# Side-chain changes in a minibinder against a Streptomyces helix-turn-helix protein

A site that mixes exposed leucines, charged side chains and a short loop poses a chemical problem: a binder must cover nonpolar surface while accommodating the charges and backbone groups beside it. The target here was such a site on a helix-turn-helix domain-containing protein from Streptomyces, and the binder was a 69-residue minibinder. All structures and effects on binding were computed, and none was confirmed by experiment.

Target sequence: MPLRTNGGAVRERRLLKGLTIAEFARHAEYSANHVSQIELGHENGGLGFLRAAAEILDCSIEDITEGVVPRRSPSEASTASASTDAA

Starting design: SEEAERERRILVAYLRNGGPRFVATVERLREAAASGEASDAELAELADRAREIWQSMIDYVAEYRRRQQ

Backbone model:
């Protein structure tokens, strides 16, 4: 199953954390331009990016992956991945 | 609208988090300068990081305003 980065989700979570693209890129060990292109949906980040981003943004990989269903079982579903992102 | 409220909430969060990072970076710069032990490169890096954070907040406010027309 190919993982595809949800660039919009990454951007939103990064903004909610108050991180600039440059700060985020430095922590993830990616270039700022590369992160920008991933956020715009012009490039896919891959698993390595998703792992680093999830750690920095304090979220799960599922929270920043596009349209993969089911990303959690019905018995374990939390209703909004954005709602697990506290400030 | 609800979308406008969400966008405003994200803007506020960005500024509320960015501000303390800016202040902390400026404080690190002041301390490094006062120590007399920081290299020119370390001082420049801290100054560049402070500039990045500040400019990013300015740019995002401008982006937000453009979306609101």
């Amino acid at each position: 199953m190919p993982l595809r980065t949800n660039g919009g989700a990454v951007r939103e979570r990064r903004l909610l954390k108050g991180l600039t693209i440059a700060e985020f890129a430095r922590h993830a060990e990616y270039s700022a331009n590369h992160v920008s292109q991933i956020e715009l949906g012009h490039e896919n980040g891959g698993l390595g990016f998703l792992r680093a981003a999830a750690e920095i943004l304090d979220c799960s990989i599922e929270d920043i992956t596009e349209g993969v269903v089911p990303r959690r079982s019905p018995s374990e579903a939390s209703t909004a991945s954005a709602s697990t992102d506290a400030a | 609208s609800e979308e406008a409220e969400r966008e405003r909430r994200i803007l506020v969060a960005y500024l509320r988090n960015g501000g303390p990072r800016f202040v902390a970076t400026v404080e690190r710069l002041r301390e490094a300068a006062a120590s007399g032990e920081a290299s020119d490169a370390e001082l420049a890096e801290l100054a560049d990081r402070a500039r990045e954070i500040w400019q990013s907040m300015i740019d995002y406010v401008a982006e937000y305003r453009r979306r609101q027309q």

On the target, one helix presented Arg11, Glu12, Leu15, Leu16 and Lys17, a loop carried Gly18, Leu19 and Thr20, and the next helix supplied Ala22, Glu23 and Arg26. The binder met this surface with its first and second helices. Each candidate was made by mutating the running best, initially the starting design, and was compared with it.

## 1. Tyr14Phe

In the Tyr14Phe variant, predicted binding was stronger than in the starting design. Both rings, projecting from the binder's first helix, packed against the target's Leu15 and Gly18, so the contacts alone did not explain the gain. Removing the hydroxyl may have suited a largely nonpolar patch. This candidate became the running best.

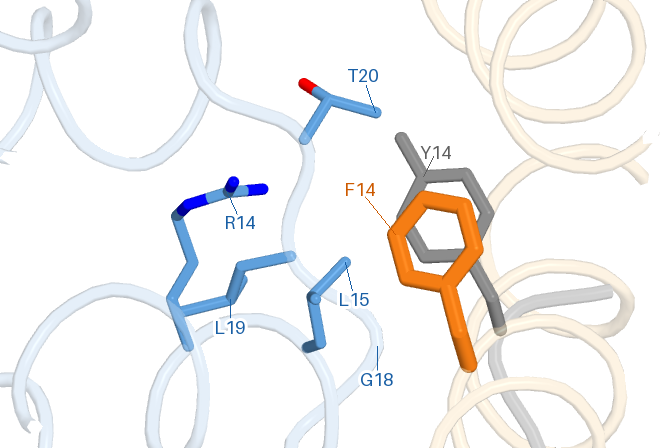
Tyr14Phe beside the target's Leu15 and Gly18, with the old side chain in gray, the new one in orange and target residues in blue. Here and below, any dashes link polar atoms that lie close in one sampled model; some don't hold up in repeat predictions, and the text doesn't count them.

## 2. Arg21Tyr

Arg21Tyr appeared highly unfavorable to predicted binding. Arg21, in the first helix, had formed a salt bridge with the target's Glu23, which a neutral tyrosine could not replace. The variant had no reliable binding position, suggesting that the charge or reach of arginine mattered. Arg21 was retained.

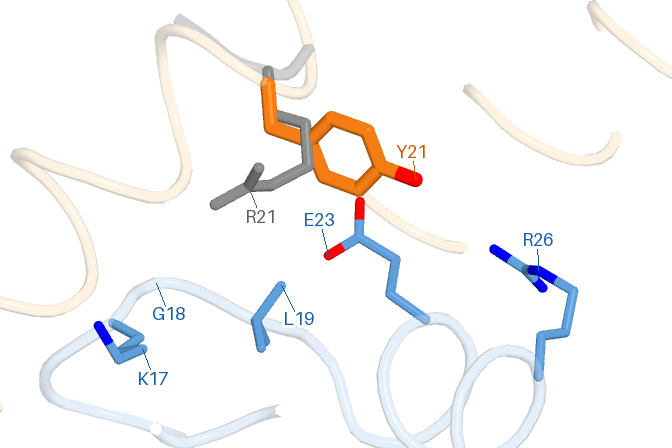
Arg21Tyr overlaid on the earlier design's pose, near the target's Gly18, Leu19 and Glu23.

## 3. Tyr60Lys

When Tyr60Lys was introduced, predicted binding declined sharply. Tyr60, in the second helix, had rested against the target's Leu15, whereas the lysine variant could not be placed with confidence. Lysine probably covered the leucine less well than a broad ring, and its charge may have conflicted with the target's nearby Arg11. The mutation was discarded.

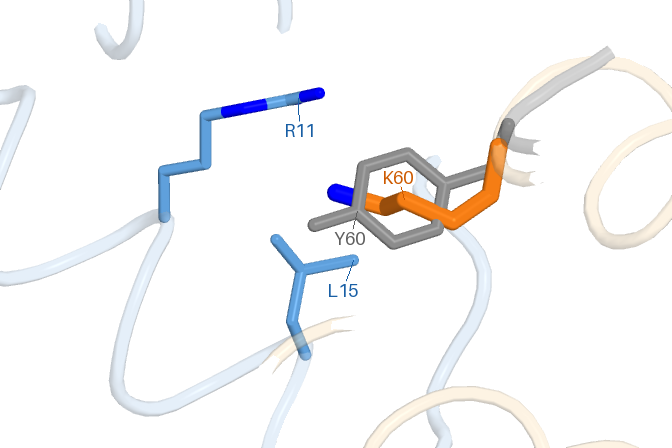
Tyr60Lys overlaid on the earlier design's pose, with the target's Arg11 and Leu15.

## 4. Phe14Trp

The Phe14Trp variant was predicted to bind much more weakly than the running best. No dependable arrangement replaced the packing of Phe14 on the target's Leu15 and Gly18. Tryptophan is also aromatic, but its fused rings were plausibly too large for a space that accepted phenylalanine and tyrosine. Phe14 stayed.

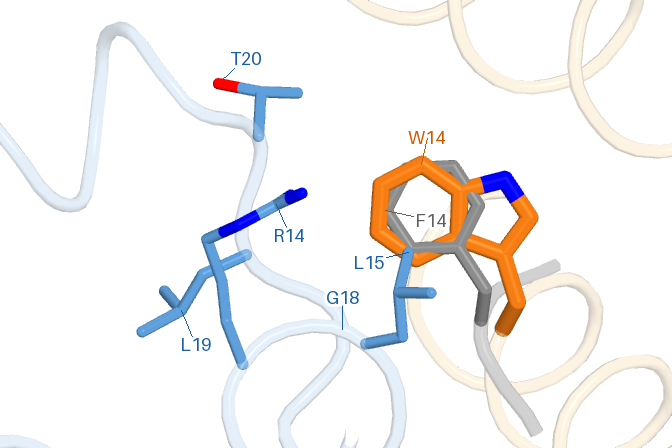
Phe14Trp beside the target's Leu15, Gly18 and Leu19.

## 5. Arg49Glu + Glu52Asp

Together, Arg49Glu + Glu52Asp seemed inconsequential for predicted binding. In the second helix, Arg49 had lain against the target's like-charged Arg26, and Glu52 had formed a salt bridge with that same arginine. Glu49 instead sat near the target's Glu23, exchanging one like-charge pairing for another. Asp52 gave up the bridge, hydrogen-bonded to and packed against the target's Thr20, and also approached Glu23.

Elsewhere, the binder's Asn17 lost its hydrogen bond to the backbone of target Leu16 and shifted its packing from target Lys17 to Gly18. Gains and losses may have canceled, and neither mutation was carried forward.

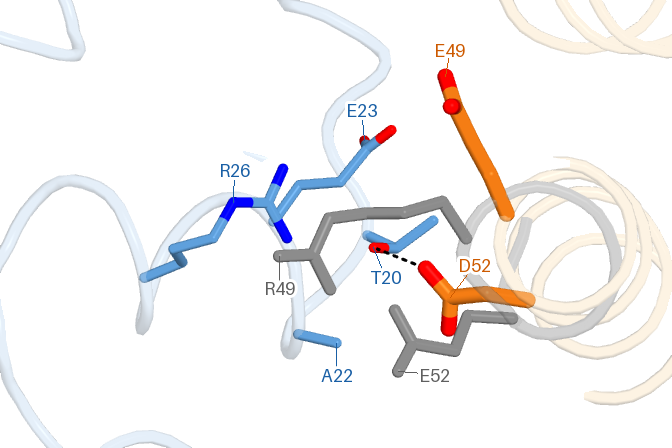
Arg49Glu + Glu52Asp with the target's Thr20, Ala22, Glu23 and Arg26.

## 6. Arg49Glu

With Arg49Glu alone, predicted binding fell steeply. Removing a positive charge beside the target's Arg26 might have been expected to help, yet no well-defined complex emerged. Lost packing on Arg26 or added negative charge near the target's Glu23 could have contributed. Comparison with the previous candidate implied that Asp52 had offset the damage. Arg49 was kept.

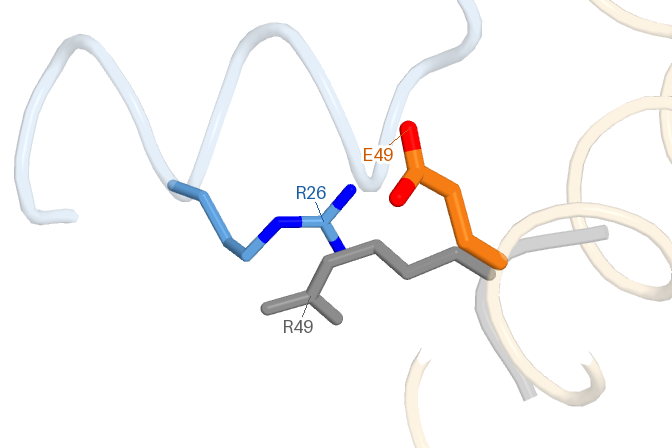
Arg49Glu beside the target's Arg26.

## 7. Ala13Val + Phe14Asp

In the Ala13Val + Phe14Asp variant, predicted binding was far weaker. In the first helix, Ala13 had touched the target's Leu16, and Phe14 its Leu15 and Gly18; the variant's placement was uncertain. Aspartate is a poor partner for leucine, and branched valine is bulkier and less helix-friendly than alanine, so either could have been responsible. Both were dropped.

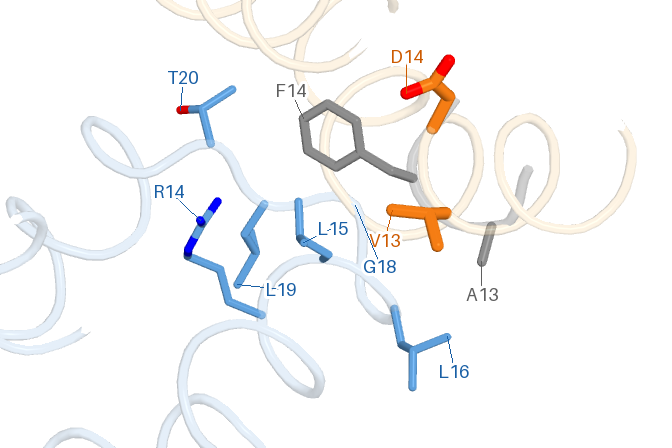
Ala13Val + Phe14Asp overlaid on the earlier design's pose, near the target's Leu15, Leu16 and Gly18.

## 8. Ile10Leu

Ile10Leu appeared strongly unfavorable to predicted binding. Ile10, in the first helix, had packed against the target's Glu12, Leu15 and Leu16. Leucine kept Glu12 and Leu16 but lost Leu15, and the binder's Arg67 came close to the target's like-charged Arg11. Because these isomers differ only in branching, shape evidently mattered as well as hydrophobicity. Ile10 remained.

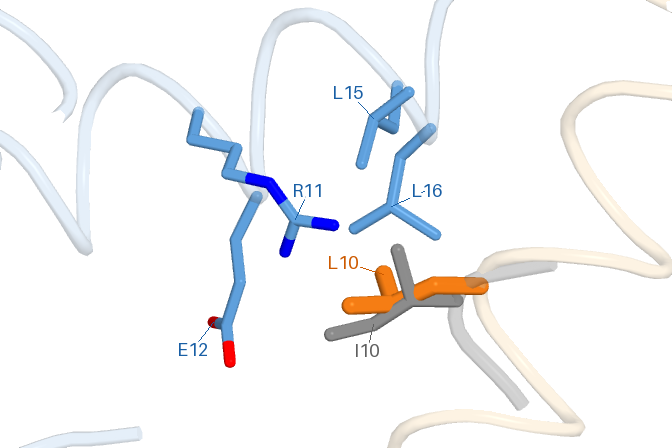
Ile10Leu with the target's Arg11, Glu12, Leu15 and Leu16.

## 9. Gly18Ala + Ala24Glu

When Gly18Ala + Ala24Glu was introduced, predicted binding improved greatly. Both positions lay in the first helix. Binder residue 18 only grazed the target's Gly18 before and after, and residue 24 had no persistent target contact in either form. Elsewhere, the binder's Asn17 gained packing on target Gly18, and its Glu52 on target Ala22.

These modest changes did not readily explain so large a gain. Alanine favors helices more than glycine and may have steadied the binding surface, but neither mutation was tested alone. Both entered the running best.

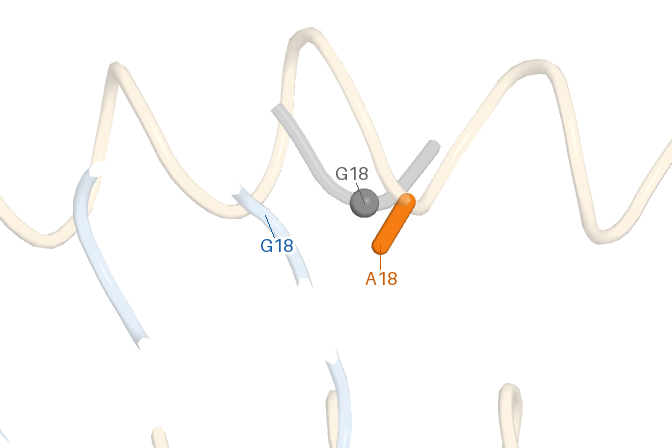
Gly18Ala in the binder, opposite the target's Gly18.

## 10. Glu52Asp

The Glu52Asp variant was predicted to bind more strongly than the running best. Glu52 had packed on the target's Ala22 and formed a salt bridge with its Arg26. The shorter aspartate instead hydrogen-bonded to and packed against the target's Thr20, although it lay near the like-charged Glu23. Packing of binder Asn17 on target Gly18, and of binder Arg49 on target Arg26, was lost.

A close hydrogen bond to the loop may have been worth more than a salt bridge between long, flexible side chains. Asp52 was carried forward.

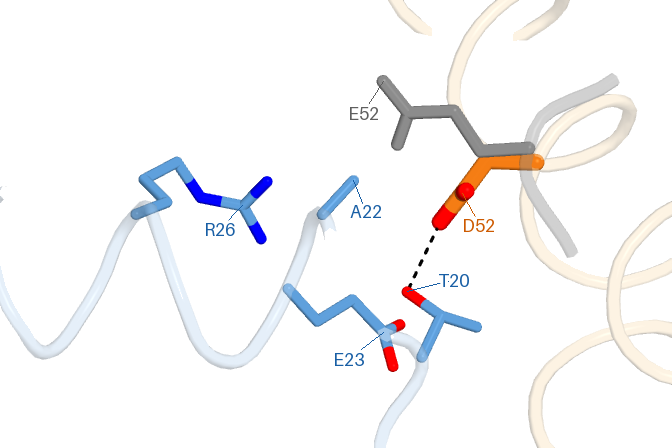
Glu52Asp with the target's Thr20, Ala22, Glu23 and Arg26.

## 11. Phe14Val + Glu63Asp

Phe14Val + Glu63Asp seemed highly detrimental to predicted binding. Val14 packed on the target's Leu15 and Leu16 rather than Leu15 and Gly18. In the second helix, Asp63 scarcely reached the target's Arg11, with which Glu63 had formed a salt bridge.

The binder also shifted. Its Arg6 lost a salt bridge to target Glu12, and its Ile10 left both target leucines. New hydrogen bonds from binder Asp52 to the backbone of target Ile21 and from binder Ser56 to target Arg14, plus Ser56 packing on target Leu15, did not compensate. Either shortened side chain could have caused the shift, and neither was kept.

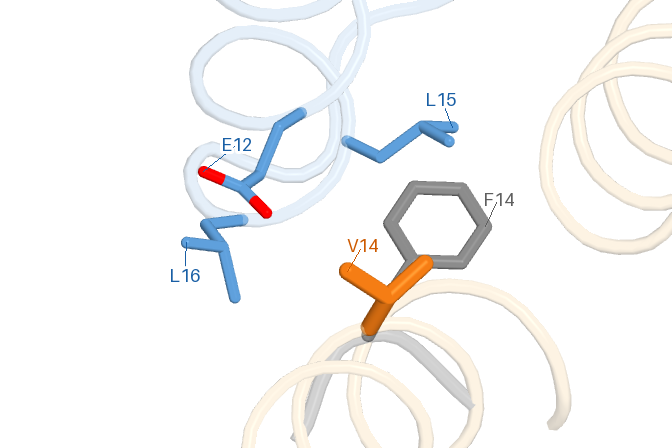
Phe14Val with the old binder overlaid on the new pose, near the target's Glu12, Leu15 and Leu16.

## 12. Ala18Phe

On introduction of Ala18Phe, predicted binding dropped substantially. Ala18 had only brushed the target's Gly18, and the phenylalanine variant lacked a trustworthy binding position. The light contact probably reflected a narrow gap beside the target loop, with no room for a ring. Ala18 was retained.

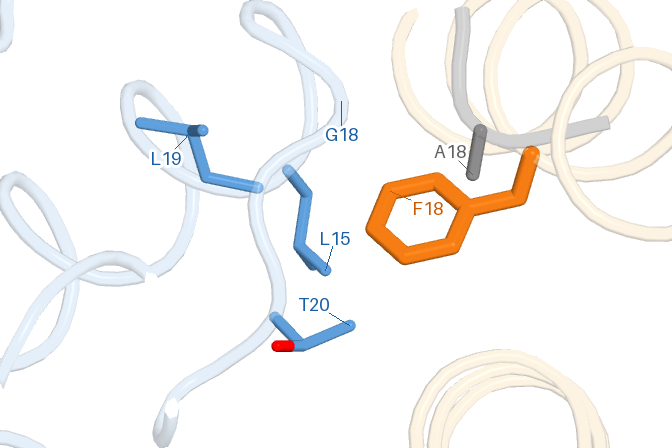
Ala18Phe beside the target's Leu15, Gly18, Leu19 and Thr20.

## 13. Phe14Met

In the Phe14Met variant, predicted binding was weaker than in the running best. Methionine kept the contact with the target's Leu15 but lost that with its Gly18. The binder's Ala18 now packed on that glycine, and its Asp52 was no longer close to target Glu23, but these changes did not make up the difference. A flexible nonpolar chain seemed only a partial substitute for a flat ring, and Phe14 stayed.

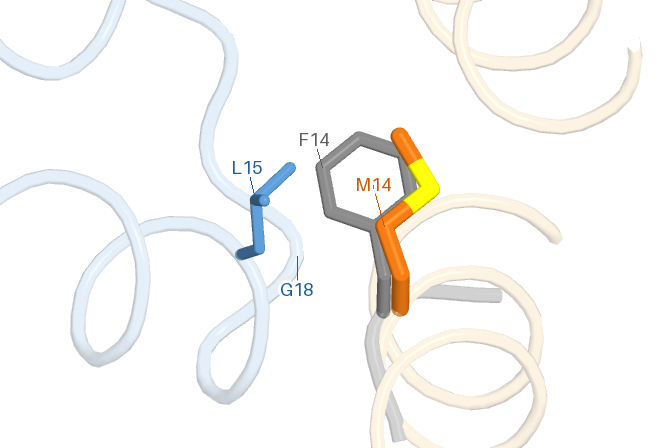
Phe14Met with the old binder overlaid on the new pose, beside the target's Leu15 and Gly18.

## 14. Ile10His

Ile10His appeared very unfavorable to predicted binding. Where Ile10 had fitted against the target's Glu12, Leu15 and Leu16, histidine yielded no convincing complex. Its flat, polar ring presumably matched neither the shape nor the nonpolar character of the leucine surface. The mutation was discarded.

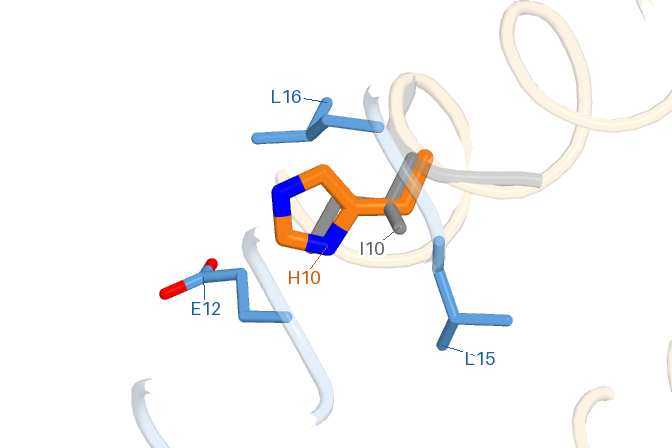
Ile10His overlaid on the earlier design's pose, with the target's Glu12, Leu15 and Leu16.

## 15. Ala18Lys

When Ala18Lys was introduced, predicted binding declined severely. Alanine's light touch on the target's Gly18 gave way to an uncertain placement of the binder. Since both charged lysine and nonpolar phenylalanine fared badly here, size was the simplest shared explanation. The running best was unchanged.

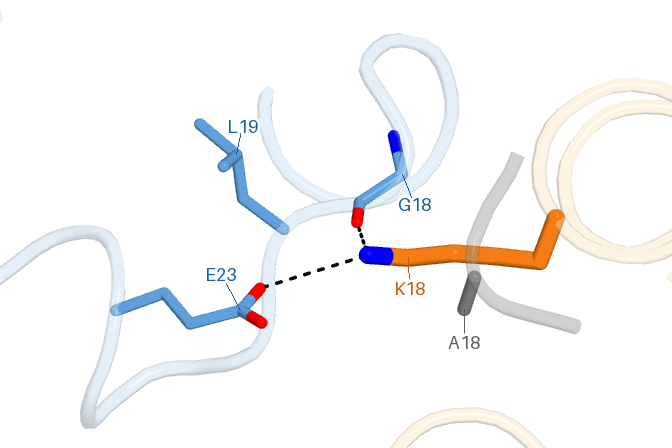
Ala18Lys near the target's Gly18, Leu19 and Glu23.

## 16. Phe14Asn

The Phe14Asn variant was expected to bind far more weakly than the running best, and it could not be positioned reliably. A small polar amide probably could not reproduce the ring's coverage of the target's Leu15 and Gly18, consistent with the milder loss seen for nonpolar methionine. Phe14 was kept.

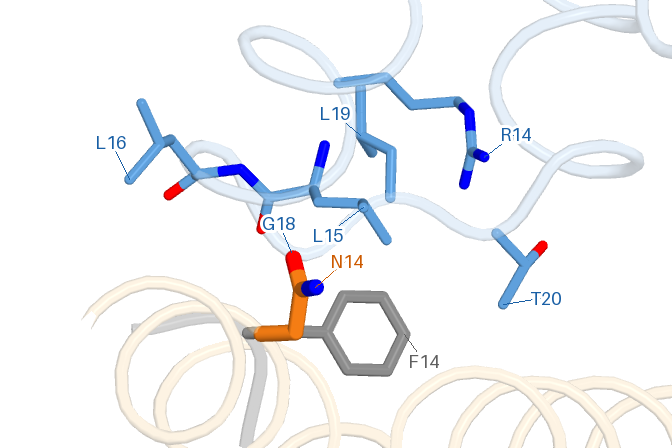
Phe14Asn overlaid on the earlier design's pose, near the target's Leu15, Leu16 and Gly18.

## 17. Ala13Phe + Glu63Asp

Ala13Phe + Glu63Asp seemed markedly unfavorable to predicted binding. Phe13 packed on the target's Leu16, as alanine had, without gaining other partners. Asp63 again traded the salt bridge with the target's Arg11 for a marginal contact. The lost bridge was a plausible cause, but Glu63Asp was never tested alone and the added ring may also have contributed. Neither mutation was adopted.

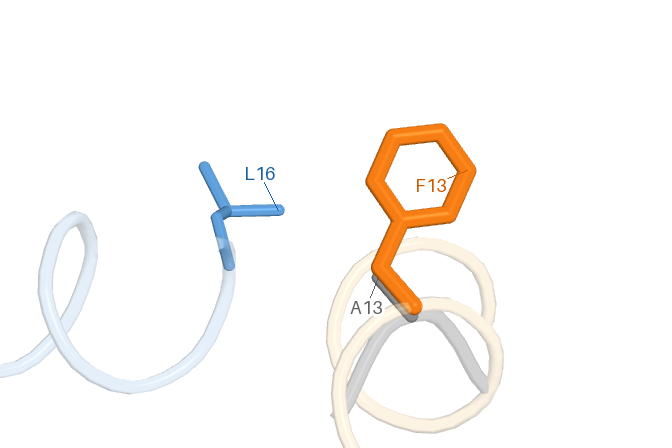
Ala13Phe beside the target's Leu16.

## 18. Phe14Met + Asn17Ser

With Phe14Met + Asn17Ser, predicted binding deteriorated greatly, and no credible arrangement was found. Phe14 had covered the target's Leu15 and Gly18, while Asn17, in the first helix, had hydrogen-bonded to the backbone of target Leu16 and packed on target Lys17. Phe14Met alone had cost less, so serine apparently added to the loss, perhaps by being too short to reach that backbone. Both mutations were dropped.

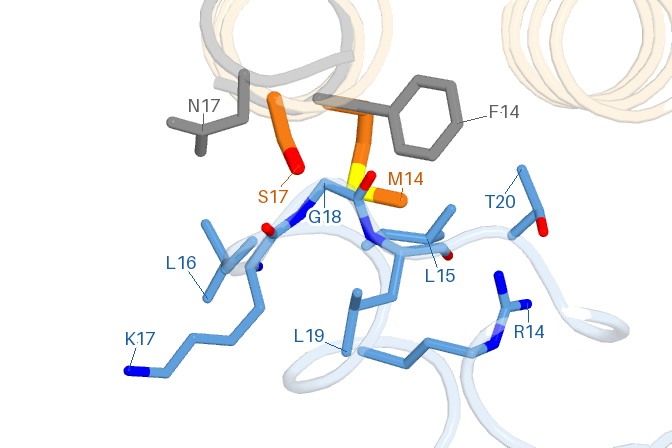
Phe14Met + Asn17Ser overlaid on the earlier design's pose, with the target's Leu15, Leu16, Lys17 and Gly18.

## 19. Asn17Ile

In the Asn17Ile variant, predicted binding was much weaker, and the binder's position was unresolved. Isoleucine's side chain cannot hydrogen-bond to the backbone of the target's Leu16, and its branching may have hindered packing on target Lys17. Together with the serine result, this suggested a need for both polarity and reach. Asn17 was retained.

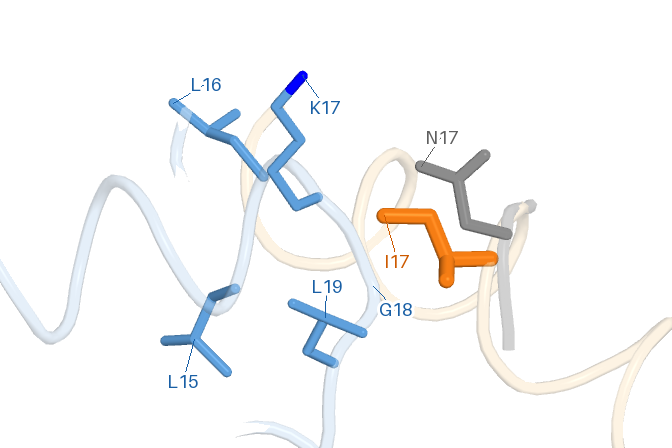
Asn17Ile overlaid on the earlier design's pose, near the target's Leu16, Lys17 and Gly18.

## The resulting design

The best design overall was candidate 10, which carried Tyr14Phe + Gly18Ala + Ala24Glu + Glu52Asp. It was predicted to bind far better than the starting design, with a confidently modelled interface.

Final design: SEEAERERRILVAFLRNAGPRFVETVERLREAAASGEASDAELAELADRARDIWQSMIDYVAEYRRRQQ

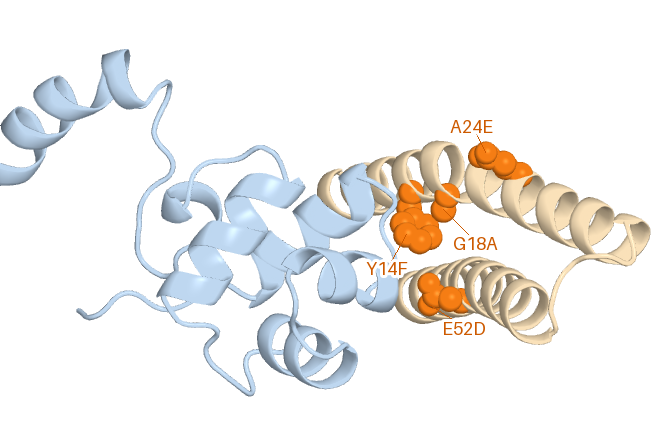
The final complex, with the target in pale blue, the binder in pale orange and side chains that differ from the start as orange spheres.

## What the predictions favored at this site

The predictions favored closely fitted nonpolar cover for the target's Leu15 and Leu16, supplied by binder Ile10, Ala13, Phe14 and Tyr60. Position 10 preferred isoleucine even to leucine, and position 14 did best with a plain phenyl ring. Beside the target loop, binder position 18 needed a small side chain; alanine there, together with Glu24, gave the largest predicted gain.

Around this core, the favored polar residues had lengths matched to their partners: binder Asn17 for the backbone of target Leu16, and binder Asp52 for target Thr20, against which binder Ser56 also packed. Salt bridges joined binder Arg6, Arg21 and Glu63 to target Glu12, Glu23 and Arg11, respectively, although only Arg21 was varied alone.

The predictions argued against bulk at binder position 18, tryptophan or small polar residues at 14, histidine at 10, isoleucine at 17, tyrosine at 21, lysine at 60 and charge reversal at 49 on its own. Larger residues at 13 and shorter ones at 17 and 63 also fared poorly, but were seen only in combination with other mutations.